Client: The target is PTS lactose/cellobiose transporter subunit IIA: MAINFEEISFGIVAMSGEARGLMMEAVQKSKMKLFDEANDLIRQSEDKLIEAEKKHMDAVVEEAQGIKHEFSILFVHAEDQLLTTQTLLLVAREFIELYKRIE

The starting minibinder is: SNLSPEELARELRSALEEIKKEGFSKETAERFFDTVQEIKRALREDPSLRPFFRDLAQEAYDVITEKNPGVVRFARIFLFLIIQADQ

This is the structural model for those sequences.
């Protein structure tokens, strides 16, 4: 069974972008001391990241089973989007904690 | 559910044993993925657990990549960043 890497790649990019938007909104809410809203936005963002990670895992499973695919610059781009978005989540959580501690 | 750190470690090792026996399939990958997500949740609730899970995640990386060197890049991205992300 062969996965359409172009479709997976677009999905990962889209979900990563949605997650980043939610993360940035969460940081803005924490600046306003609206921490319940910030935490809810972070949960939504994490859910989008989990969806993206599952699509990526499907591609990993296919490659591990020996199914070859042609090189795809779009898939490399999607992996970059996923990785940088995962890192941004870490930073967003730290900013929310920082805003809780400062006046 | 709220499994203890020791229970989560046993769950992850059990998932890794499946991967060693049956390879990296949709079923074994999803079980492994779900367990890692529970470990990430536990680390958010208690960051002092980080040293305990960091070594376990390195062990998991070694197991996954032993069977298929072609997935090294993907496993590094998936597991390594998650471990560092909880520092």
């Amino acid at each position: 069974m062969a996965i359409n890497f172009e479709e997976i790649s677009f999905g990962i990019v889209a979900m990563s972008g949605e997650a980043r938007g939610l993360m940035m909104e969460a940081v803005q809410k924490s600046k306003m001391k609206l921490f319940d809203e910030a935490n809810d936005l972070i949960r939504q963002s994490e859910d989008k990241l989990i969806e993206a990670e599952k699509k990526h895992m499907d591609a990993v499973v296919e490659e591990a089973q020996g199914i070859k695919h042609e090189f795809s610059i779009l898939f490399v781009h999607a992996e970059d989007q996923l990785l940088t978005t995962q890192t941004l989540l870490l930073v967003a959580r730290e900013f929310i904690e920082l805003y809780k501690r400062i006046e | 559910s709220n499994l203890s750190p020791e229970e989560l470690a046993r769950e992850l090792r059990s998932a890794l044993e499946e991967i060693k026996k049956e390879g990296f399939s949709k079923e074994t990958a999803e079980r492994f993925f779900d367990t890692v997500q529970e470990i990430k949740r536990a680390l958010r609730e208690d960051p002092s657990l980080r040293p305990f899970f960091r070594d376990l995640a390195q062990e998991a990386y070694d197991v996954i990549t032993e069977k298929n060197p072609g997935v090294v890049r993907f496993a590094r991205i998936f597991l390594f960043l998650i471990i560092q992300a909880d520092q």

Consultant: Every structure, gain, loss and tie here is computed rather than measured.

Client: Suppose someone swaps E to S at position 27 and G to S at position 70 of the binder. Is that an upgrade for binding?

Consultant: No, more of a wash in the prediction. Position 27 has no steady contact either way. S70 rests against target E63, which glycine only grazes, while binder A85 leaves target L90. The starting design remains the baseline.

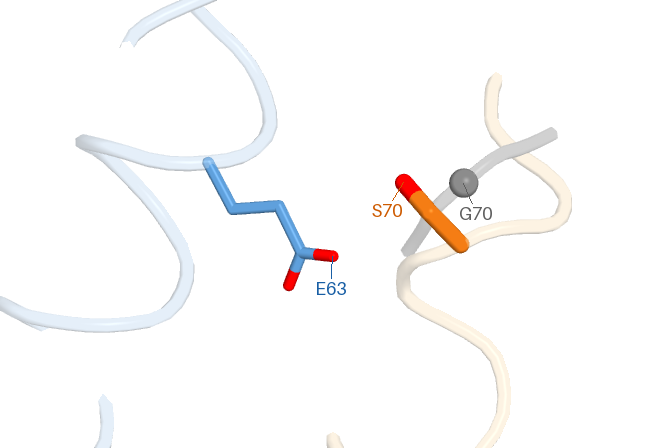
G to S at position 70 beside target E63, with the old side chain gray, the new orange and target residues blue. Only one of the repeated predictions is pictured each time, with dashes for its possible hydrogen bonds; a bond that most other predictions lack is treated as absent in the text.

Client: What is your best estimate for K to Y at position 26, F to I at 33 and I to F at 77?

Consultant: Much weaker binding, by this estimate, with no reliable placement. Originally, K26 pairs with target D58, F33 covers target I50, E53, K54 and M57, and I77 meets target E79. Disturbing any of these could be responsible.

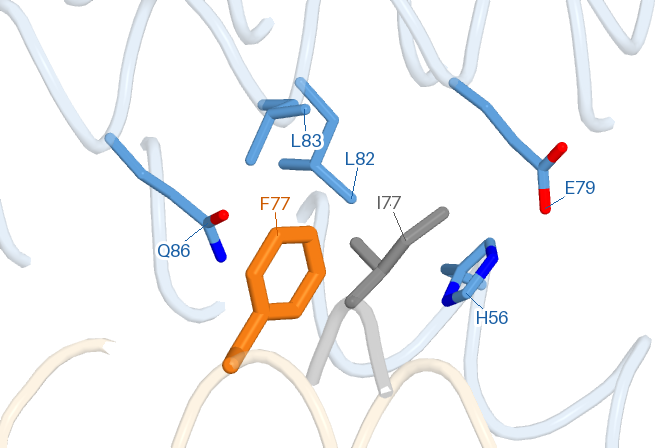
I to F at position 77, overlaid on the earlier pose near target E79, L82 and L83.

Client: Does the variant with D to F at position 34, V to M at 71, R to Q at 73 and Q to M at 84 weaken or strengthen the association?

Consultant: It weakens it greatly in the model, leaving the pose uncertain. Glutamine cannot keep R73's salt bridge to target E79, and methionine may crowd V71's place against target V60 and E63.

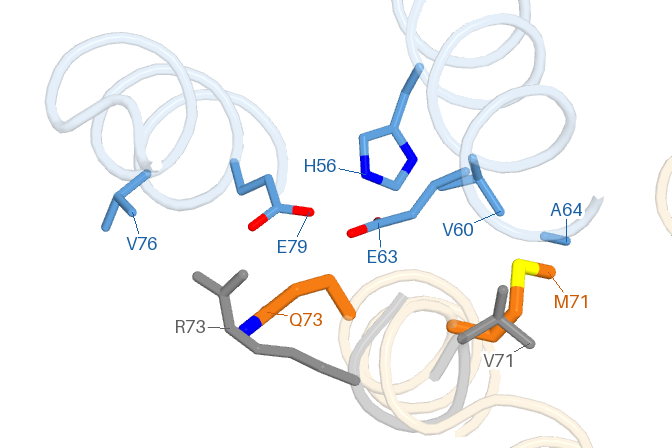
V to M at position 71 and R to Q at 73, with target V60, E63 and E79.

Client: Do R to H at position 44, R to S at 73 and L to D at 81 strengthen binding?

Consultant: No, predicted binding stays about the same, so the baseline stands. H44 hydrogen-bonds to target E46 in place of a salt bridge, and S73 gives up the bridge to target E79. D81 may compensate, trading packing against target Q86 for a bridge to target R93.

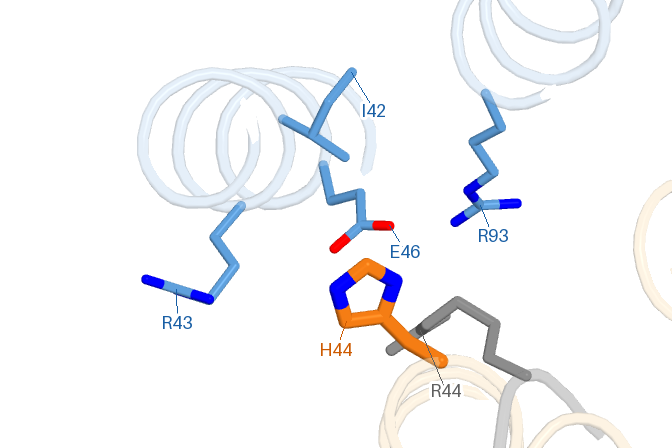
R to H at position 44, with target E46 and R93.

Client: Would S to W at position 25, K to Y at 26, F to N at 33 and A to V at 85 be an upgrade?

Consultant: No, a large predicted downgrade, without a dependable pose. Small, polar asparagine probably cannot replace F33's broad packing, though the salt bridge to target D58 is also sacrificed.

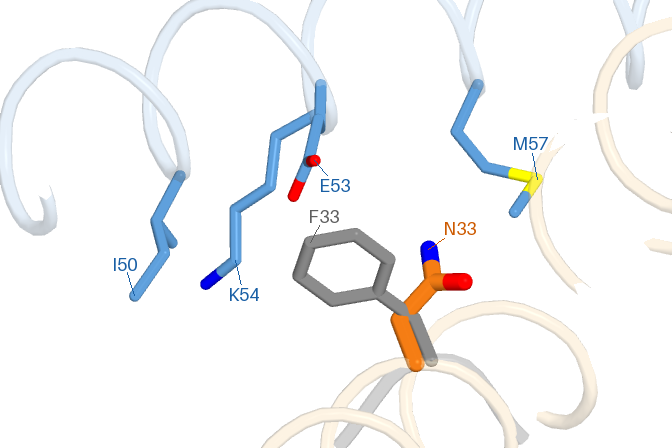
F to N at position 33, overlaid on the earlier pose near target I50, E53, K54 and M57.

Client: Do you estimate that E to A at position 11, G to S at 70 and F to L at 78 strengthen, weaken or preserve binding?

Consultant: They strengthen it greatly, by this estimate, and become the baseline. L78 gives up phenylalanine's contact with target M57 and only brushes target E53, yet binder Q37, F80 and L81 gain packing against target I50, L90 and L89, respectively. A smaller residue may let the helices settle better. A11 has no steady contact and S70 also appears in the earlier tie, but no substitution is isolated.

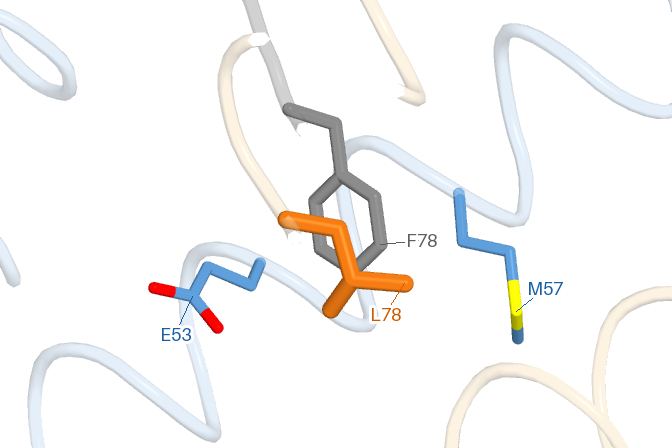
F to L at position 78, with target E53 and M57.

Client: Do F to Y at position 33 and Q to L at 37 weaken or strengthen the association?

Consultant: They weaken it, as modelled. Y33 keeps the ring's packing and hydrogen-bonds to target E53, but L37 loses glutamine's hydrogen bond to that residue, and binder K40 loses its bridge there. The carboxylate seems better served by its original partners.

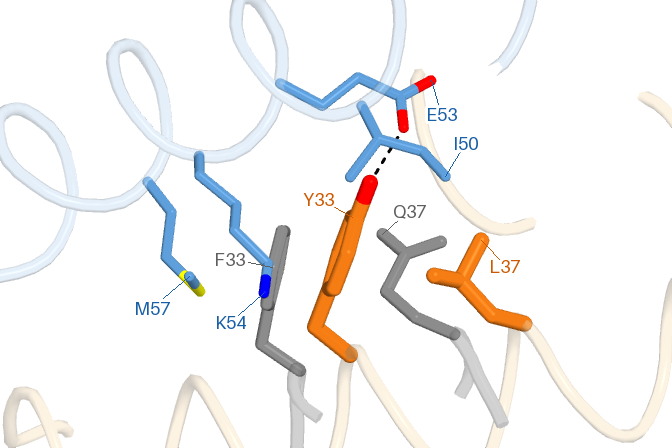
F to Y at position 33 and Q to L at 37, with target I50, E53, K54 and M57.

Client: Does combining F to G at position 24, F to Y at 33, V to I at 71 and R to M at 73 strengthen binding?

Consultant: No, predicted binding gets far weaker, and no convincing arrangement emerges. Glycine removes the ring lying against target V61 and A64, and methionine removes the charge facing target E79. Both may contribute.

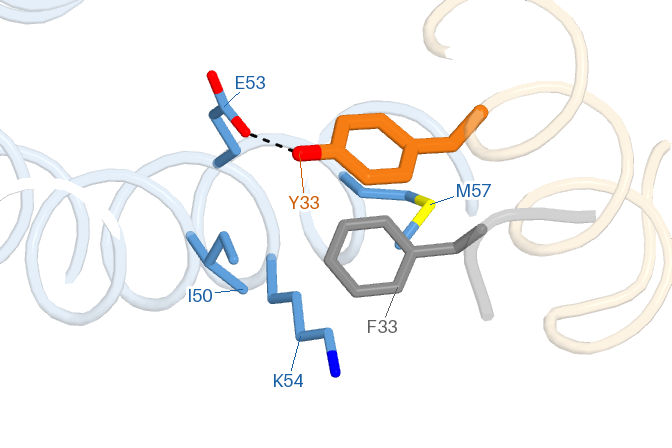
F to Y at position 33, with target I50, E53, K54 and M57.

Client: Suppose we take Q to L at position 37, R to I at 76 and I to N at 77. An upgrade?

Consultant: No, a steep computed downgrade. N77 hydrogen-bonds to target Q86 but loses isoleucine's packing against target H56, E79 and L82, suggesting this spot needs hydrocarbon. L37 again drops the bond to target E53, while I76 loses only a glancing touch on target L83.

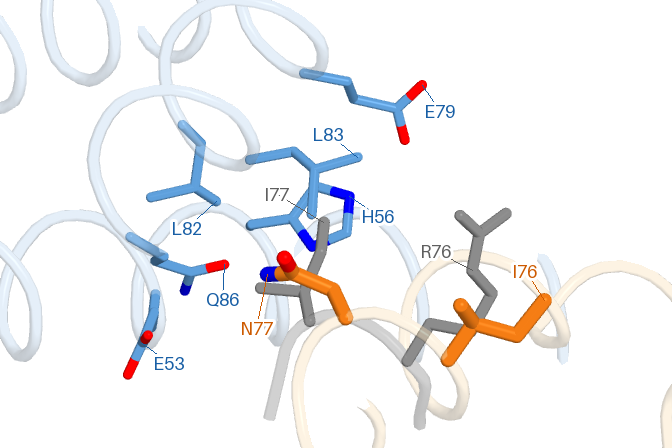
I to N at position 77 and R to I at 76, with target H56, E79, L82, L83 and Q86.

Client: Your best estimate for A to N at position 29 and F to R at 80?

Consultant: Far weaker binding is expected. F80 lies across target L83, Q86 and L90, whereas arginine hydrogen-bonds to target Q86 and T87, probably a poor exchange for covering two leucines. N29 keeps contact with target M57 and adds V61, but its bulk could also matter.

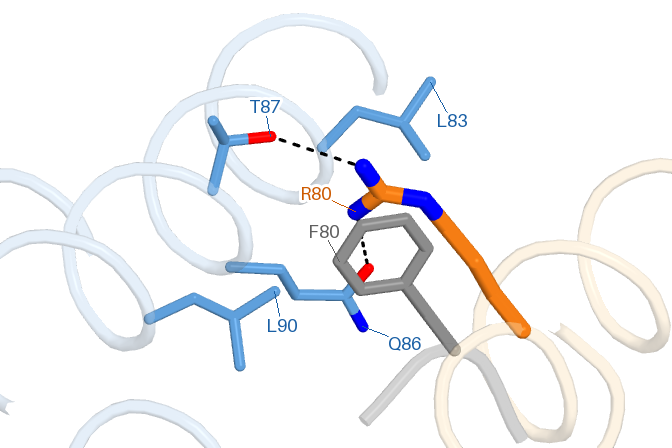
F to R at position 80, with target L83, Q86, T87 and L90.

Client: Do K to L at position 26, F to W at 33, R to K at 44 and R to N at 73 weaken or strengthen the association?

Consultant: They weaken it sharply in the prediction, with no trustworthy pose. The charges pairing with target D58 and E79 disappear, and tryptophan may be too large for F33's place.

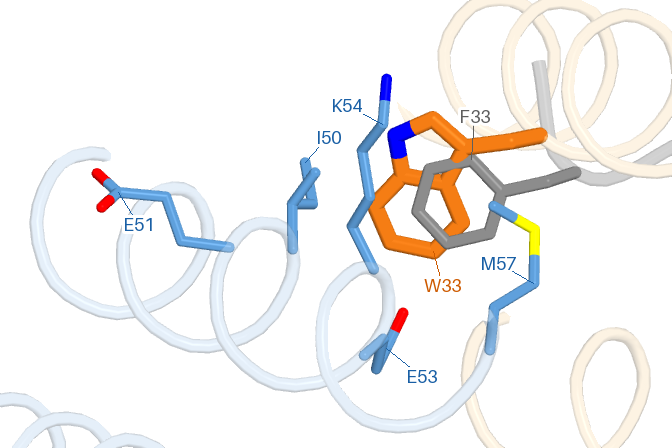
F to W at position 33, overlaid on the earlier pose near target I50, E53, K54 and M57.

Client: Do F to Y at position 24, S to A at 25, V to A at 71 and R to E at 76 strengthen binding?

Consultant: No, modelled binding gets weaker. Y24 loses target V61 despite gaining a backbone hydrogen bond with target Q65, and A71 shifts from target V60 to A64. E76 also sits near target E79, where like charges probably repel.

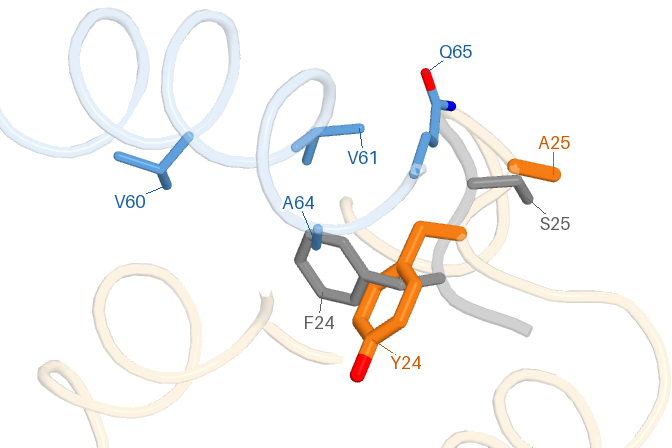
F to Y at position 24 and S to A at 25, with target V60, V61, A64 and Q65.

Client: Would F to H at position 24, R to E at 41 and L to Y at 81 be an upgrade?

Consultant: No, a large predicted downgrade. Histidine, like tyrosine at 24, loses target V61, which may prefer a nonpolar ring. Y81 retains leucine's packing partners, E41 loses a faint touch on target I50, and binder Q37 stops bonding to target E53.

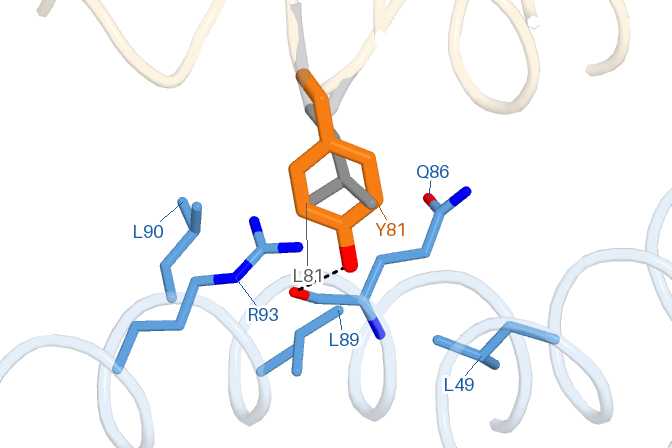
L to Y at position 81, with target Q86, L89 and L90.

Client: How do you estimate S to T at position 25, L to I at 43, D to P at 55 and L to P at 81 affect binding?

Consultant: They strengthen it, by this estimate, and join the baseline. The contacts don't readily explain why. P81 sheds leucine's packing against target L89 and L90, T25 stays marginal, and I43 and P55 make no steady contact. Elsewhere, binder F74 gains target H56, which binder I77 loses.

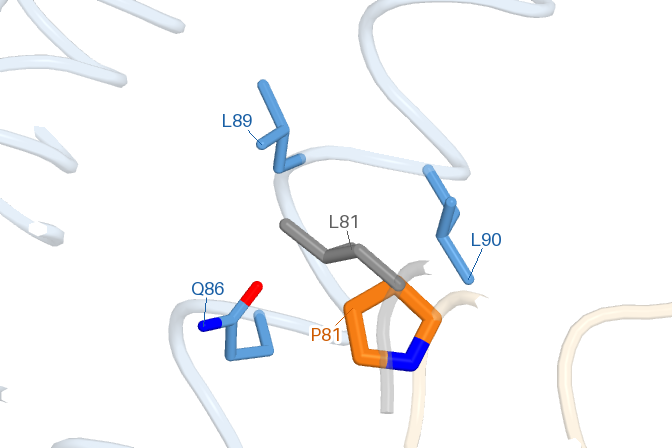
L to P at position 81, with target Q86, L89 and L90.

Client: Does the variant with N to Y at position 68 and V to R at 72 weaken or strengthen the association?

Consultant: It strengthens it in the model and becomes the baseline. Neither position steadily touches the target before or after, so direct contacts offer no explanation.

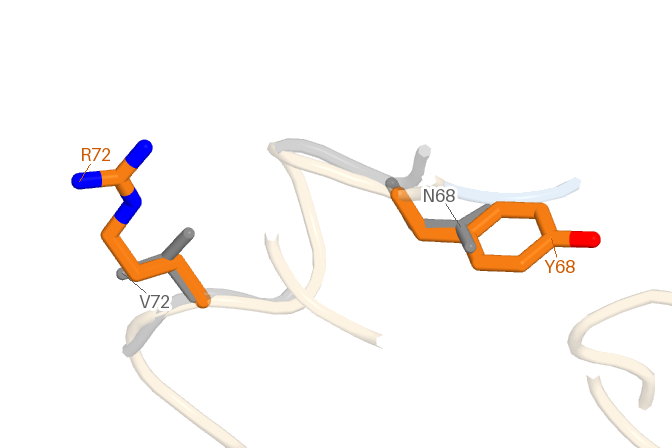
N to Y at position 68 and V to R at 72, with no target residue close enough to draw.

Client: Do K to Y at position 26 and F to H at 33 strengthen binding?

Consultant: No, computed binding gets far weaker. Y26 trades the salt bridge for packing against target D58 and V61 and a hydrogen bond to target E62. H33 keeps target K54 and M57 but loses I50 and E53. Either substitution could be costly.

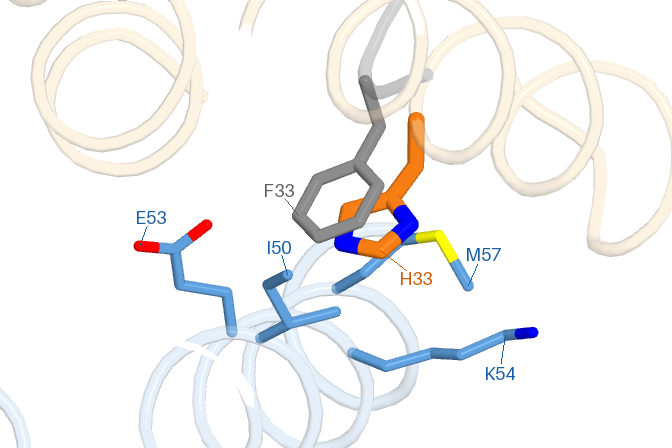
F to H at position 33, with target I50, E53, K54 and M57.

Client: Suppose someone swaps E to Q at position 30 and F to Y at 74. An upgrade?

Consultant: No, a predicted downgrade. Q30 loosens glutamate's contact with target M57. Y74 still meets target H56, M57 and V60, but its hydroxyl gains no hydrogen bond to the target, a possible penalty in this largely nonpolar spot.

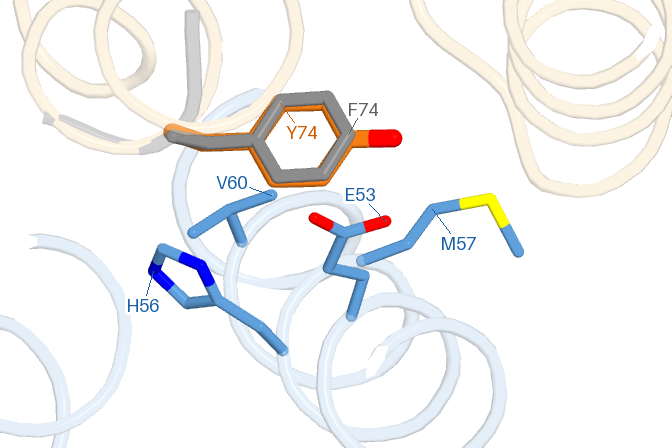
F to Y at position 74, with target H56, M57 and V60.

Client: Which design comes out best overall?

Consultant: This one, predicted to bind far better than the start: SNLSPEELARALRSALEEIKKEGFTKETAERFFDTVQEIKRAIREDPSLRPFFRPLAQEAYDVITEKYPSVRRFARILLFPIIQADQ

It carries A11, T25, I43, P55, Y68, S70, R72, L78 and P81, and its interface is modelled with confidence.

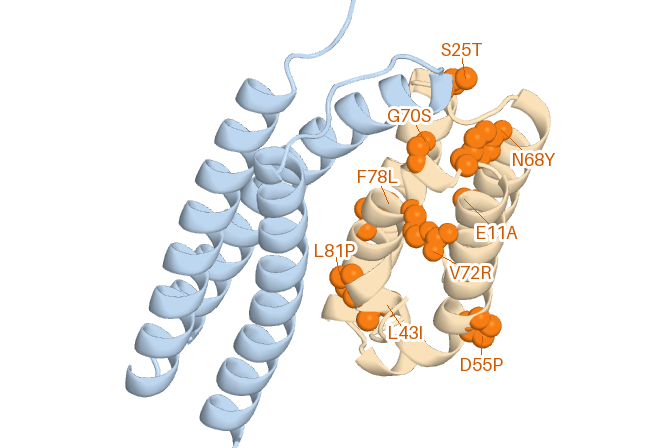
The final complex, with the target pale blue, the binder pale orange and side chains differing from the start as orange spheres.

Client: What does this target want from a binder?

Consultant: The predictions favor nonpolar cover along its helices: binder F24 on target V61 and A64, F33 on target I50 and M57, F74 on target M57 and V60, I77 on target L82 and L83, and F80 on target L83 and L90. Around these, they favor binder Q37 and K40 as partners for target E53, and K26 for target D58. Binder R44 and R73 add salt bridges but appear more replaceable, and the best design has smaller residues at 78 and 81.

They disfavor replacing F33, putting polar groups at those five nonpolar positions, leucine at 37, and negative charge near target E79. Because the substitutions come in groups, each single-position preference remains an inference.